We start with a 64-residue helical minibinder that lays its first two helices against shikimate kinase from the Terrabacteria group. Every structure here is a model, and every gain, loss or tie is estimated by computation rather than measured.

The target: MRIYLIGMPGSGKSTIGKKLAEKLNVNYIDLDDFIAERNMMFIEDIINQYGEQVFREKETEALMALTDFHGVVATGGGVVTVKKNKAIMDGVKVYLDTPIDTIKVRLENSFQRPLLKQTSLEELYDKRFLKYQDFADIIISNHDTVTACVERILKAIEVK

The starting design: MTPEEKYQNMLELFRAYRSKVLSSRDGDLKARLRVQHGKAFAAYLAGDDEALARHMRKVKRLMQ

The target offers a hydrophobic loop, Met40, Met41 and Phe42, flanked by acidic residues. The binder's Phe14 sits in the middle. Its Tyr7, Met10 and Phe41 gather around target Met40, while its Tyr17, Arg18, Val21 and Leu22 surround target Phe42. Binder arginines 15, 18 and 34 form salt bridges to the acidic rim. This is our working design until a mutant outranks it.

## Val21→Trp

Val21, on the binder's first helix, rests against target Phe42. With tryptophan here, predicted binding is essentially unchanged, so we keep valine. The new ring still meets Phe42, which gains contact with binder Phe14 and loses it with Leu22. The bulk seems to redistribute the packing without improving it.

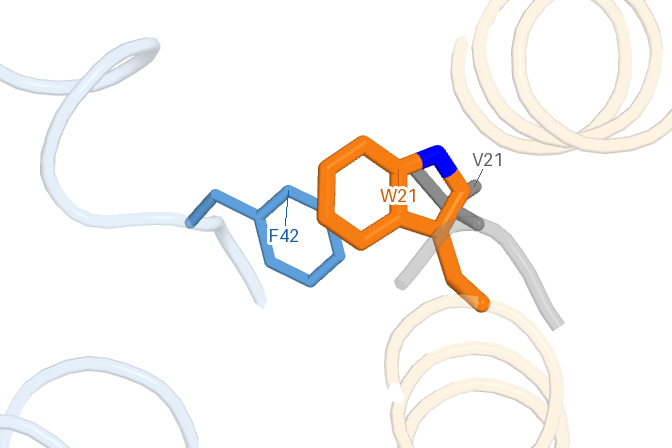
Val21→Trp beside target Phe42, with the old side chain gray, the new one orange and target residues blue. Throughout, dashed lines are the polar contacts of just the one model drawn; the description keeps to bonds found in a majority of the models.

## Phe14→Arg

Phe14, also on the first helix, touches target Ala36, Glu37, Met40 and Met41. Predicted affinity falls sharply with arginine. The mutant has no reliable placement, plausibly because a flexible, charged side chain cannot replace a ring on this largely nonpolar patch.

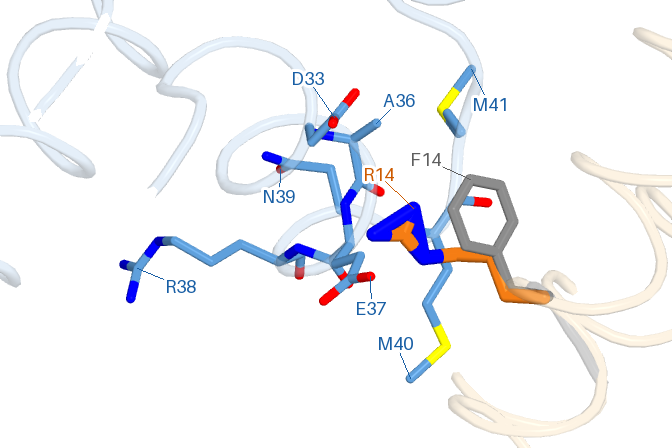
Phe14→Arg, laid onto the earlier design's pose, with target Asp33 and Ala36 through Met41.

## Val21→Glu

Now the valine beside target Phe42 becomes an acid. This mutant ranks lower, and its position on the target is uncertain. A negative charge probably suits neither the phenyl ring nor its acidic surroundings.

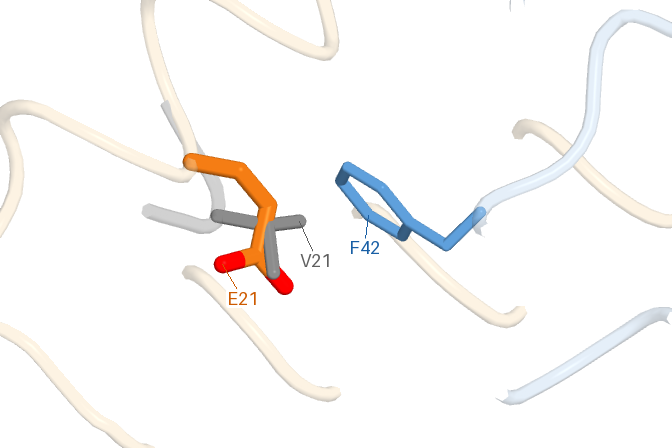
Val21→Glu beside target Phe42.

## Phe14→Val and Leu22→Ile

Here we change both the central ring and Leu22, a first-helix neighbor of target Phe42. The pair is computed to be strongly unfavorable, leaving no dependable binding arrangement. Losing the broad ring is a likely cause, though this mutant cannot separate the two changes.

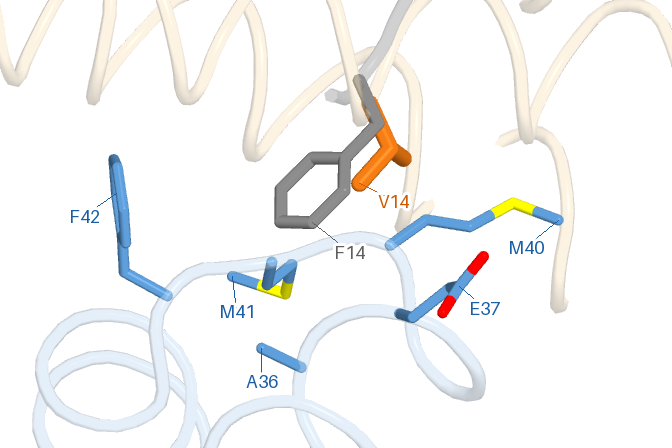
Phe14→Val with target Ala36, Glu37 and Met40 through Phe42.

## Arg18→Trp and Phe41→Leu

Binder Arg18 pairs with target Asp33 and leans on Phe42, while Phe41, on the binder's second helix, touches target Met40. Replacing both greatly reduces predicted binding. There is no trustworthy pose to inspect, and we cannot assign the loss to either change alone.

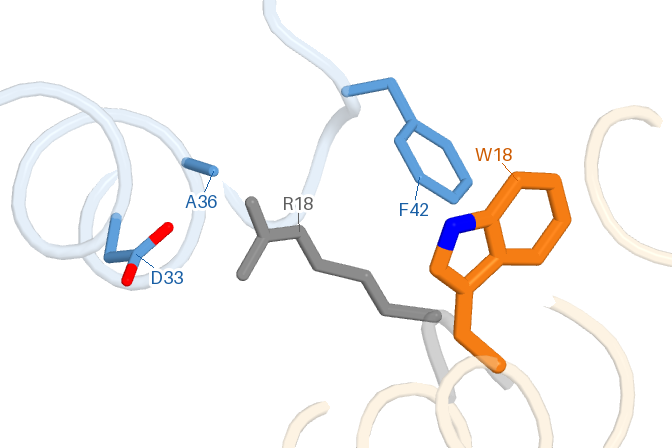
Arg18→Trp, laid onto the earlier design's pose, with target Asp33, Ala36 and Phe42.

## Leu22→Lys

The leucine against target Phe42 now gives way to a positive charge. The mutant ranks about level, and leucine stays. Lysine only grazes target Asp33, while binder Arg18 moves its salt bridge from Asp33 to target Glu37. This position appears to have some latitude.

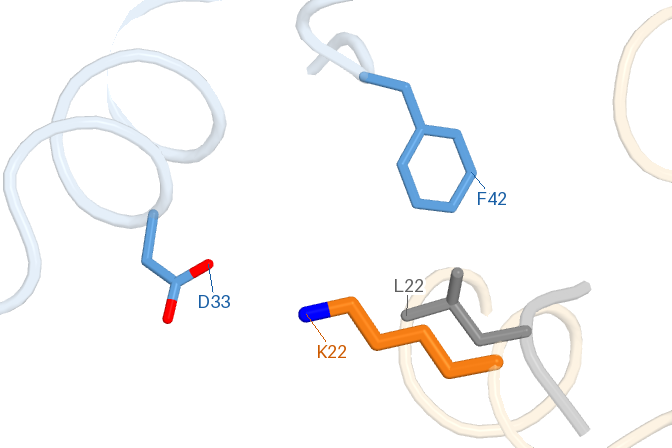
Leu22→Lys with target Asp33 and Phe42.

## Gln8→Ala

Gln8 lies on the binder's first helix, without lasting contact with the target. Predicted affinity holds steady, and we keep glutamine. Alanine does not engage the target either, which probably explains the tie.

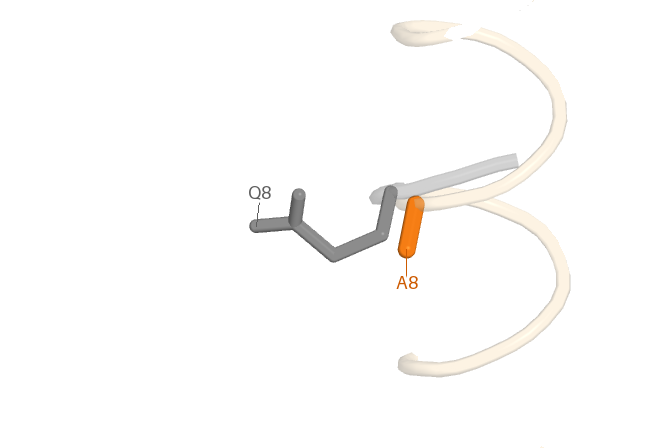
Gln8→Ala, with no target residue close enough to draw.

## Arg18→Met

We return to the arginine that reaches target Asp33 and Phe42. Methionine is computed to be roughly neutral and is not adopted. It preserves the Phe42 contact without the salt bridge, suggesting that a long, flexible side chain can serve here without a charge.

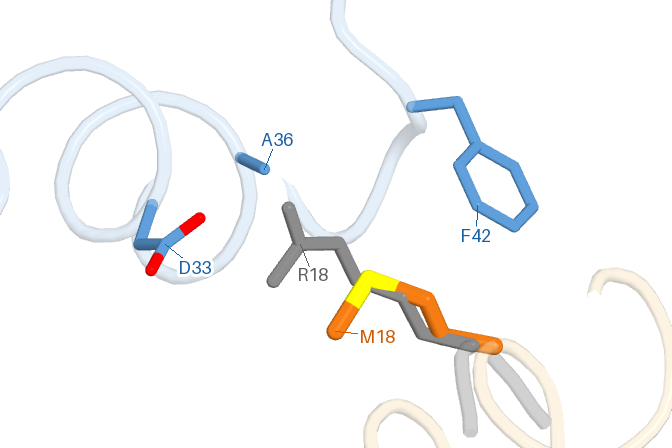
Arg18→Met with target Asp33, Ala36 and Phe42.

## Leu52→Thr and Met56→Ala

Both residues belong to the binder's third helix, and neither has a persistent partner on the target. Predicted binding improves, and both changes enter the working design. The new residues also stay clear of the target, although binder Leu11 shifts from target Glu37 to Met40. The contacts do not explain the gain or tell us which change matters.

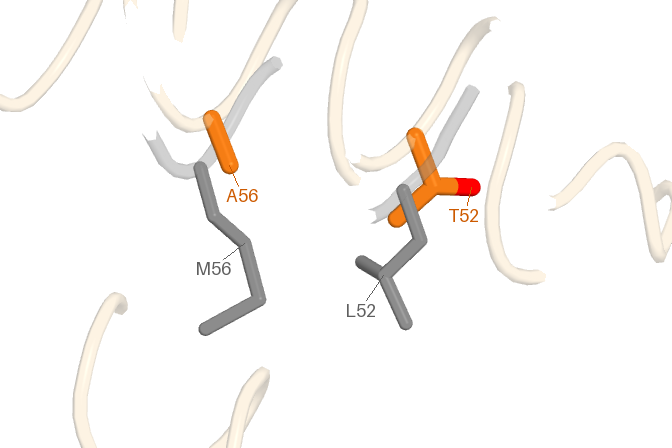
Leu52→Thr and Met56→Ala, with no target residue close enough to draw.

## Arg15→Ala

Arg15, on the binder's first helix, lies along target Glu37 and forms a salt bridge with it. Alanine is predicted to destabilize the complex severely. It no longer reaches the target, and a new contact between binder Arg34 and target Phe42 does not compensate. The pairing with Glu37 looks like an important anchor.

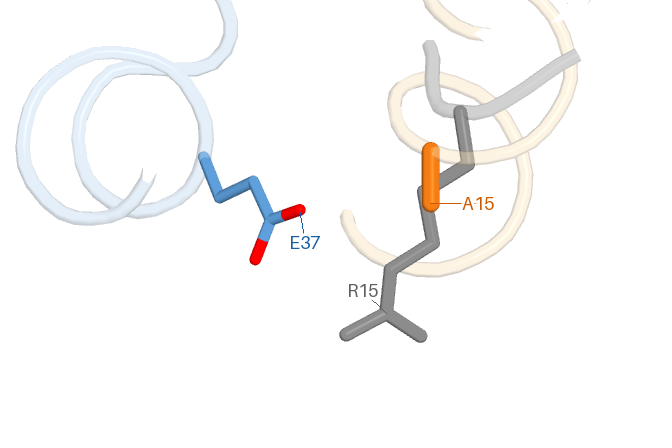
Arg15→Ala beside target Glu37.

## Phe14→Tyr and Arg34→Glu

This mutant adds a hydroxyl to the central ring and reverses the charge of second-helix Arg34, which pairs with target Glu44 and Asp45. It ranks far lower, with no convincing placement. Burying a hydroxyl could be costly, as could pointing an acid at other acids, and either or both may be responsible.

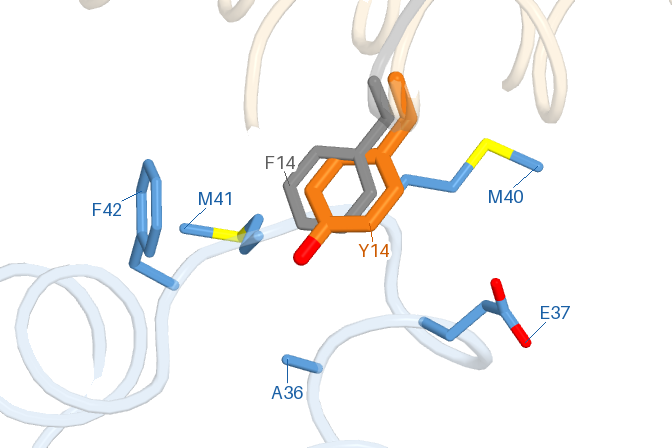
Phe14→Tyr with target Ala36, Glu37 and Met40 through Phe42.

## Phe14→Leu

Next, leucine replaces the ring that spans target Ala36, Glu37, Met40 and Met41. Predicted affinity falls steeply, and the binder finds no well-defined seat. Hydrophobicity alone is apparently insufficient, since leucine is nonpolar but lacks the ring's reach and flat face.

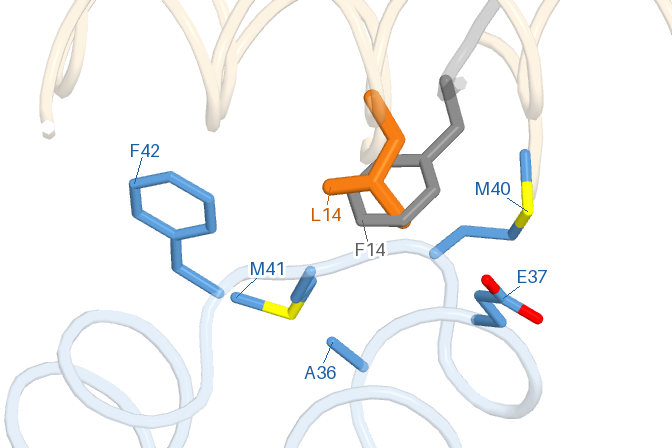
Phe14→Leu with target Ala36, Glu37 and Met40 through Phe42.

## Phe14→Trp

At the same spot, where the target's helix meets its loop, tryptophan replaces phenylalanine. Predicted affinity rises, and Trp14 joins the working design. It keeps the old ring's partners and adds target Phe42, while binder Leu11 regains target Glu37. A broader aromatic face probably covers this patch more completely.

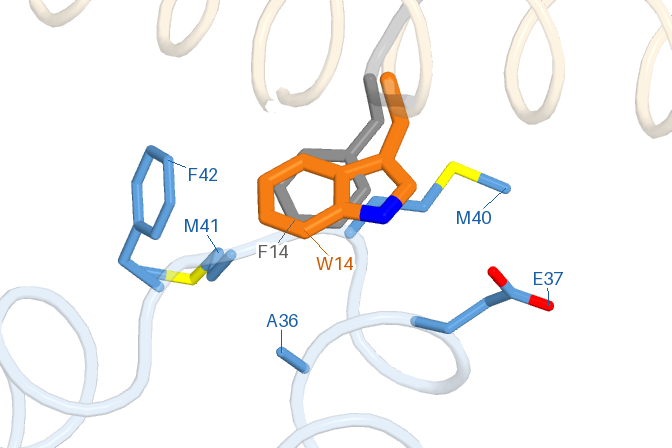
Phe14→Trp with target Ala36, Glu37 and Met40 through Phe42.

## Phe41→Leu

In the working design, binder Phe41 touches target Asn39 and Met40. Leucine is predicted to stabilize the complex, so we carry it forward. It nestles against target Met40 and Met41, perhaps a better match for a branched aliphatic side chain. This casts suspicion on Arg18→Trp in the earlier pair, although the rest of the binder has since changed.

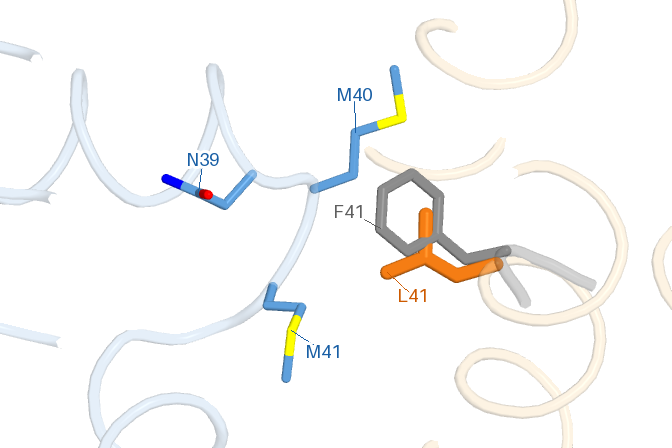
Phe41→Leu with target Asn39, Met40 and Met41.

## Leu22→Val and Leu41→Gln

Binder Leu22 meets target Phe42, and binder Leu41 meets the loop's methionines. With both replaced, predicted binding is reduced. Valine only brushes Phe42, and glutamine trades the methionines for a hydrogen bond to the backbone of target Asn39. That bond seems not to repay the lost packing, though each change's share is unknown.

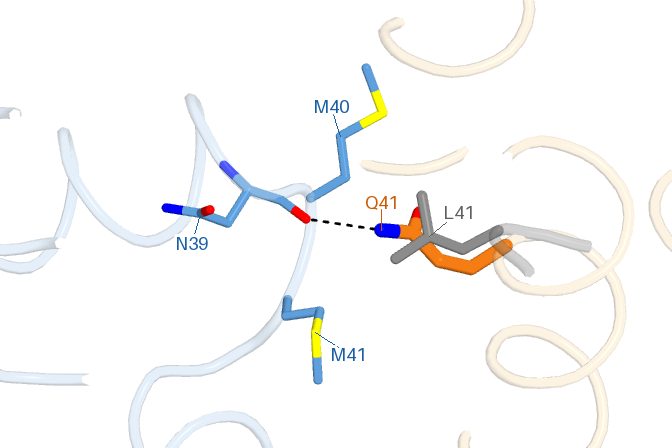
Leu41→Gln with target Asn39, Met40 and Met41.

## Arg34→Met

Binder Arg34 now forms its salt bridge with target Asp45. Methionine leaves predicted binding about the same, so arginine stays. The new side chain lies against Asp45, suggesting that simple packing can stand in for this charge pair.

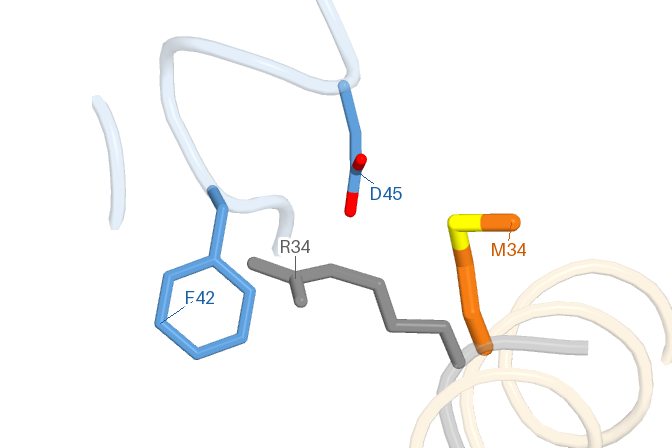
Arg34→Met with target Phe42 and Asp45.

## What this target wants

The best design of the series carries Phe14→Trp, Phe41→Leu, Leu52→Thr and Met56→Ala. It ranks far higher than the start, and its interface is predicted with confidence.

Its sequence: MTPEEKYQNMLELWRAYRSKVLSSRDGDLKARLRVQHGKALAAYLAGDDEATARHARKVKRLMQ

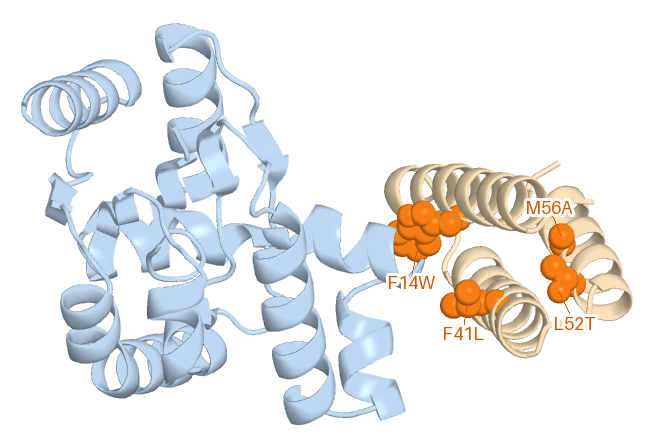
The whole final complex, with the target pale blue, the binder pale orange and side chains that differ from the start as orange spheres.

The predictions favor a binder that covers the target's hydrophobic loop and holds on to its Glu37. That means a large aromatic side chain at binder position 14, preferably tryptophan, and arginine at 15. They favor leucine at binder position 41, joining Tyr7, Met10 and Leu11 around target Met40, while binder residues 17, 18, 21 and 22 enclose target Phe42. Binder Thr52 and Ala56 are favored as a pair, for reasons that remain unclear.

Some binder positions allow a choice: methionine at 18 or 34, tryptophan at 21 and lysine at 22 are each computed to be about neutral, so the salt bridges do not all seem equally valuable. The predictions argue against a smaller or charged residue at 14, an acid at 21 and trimming Arg15. They also disfavor shortening residue 22 while making 41 polar, and combining tyrosine at 14 with an acid at 34.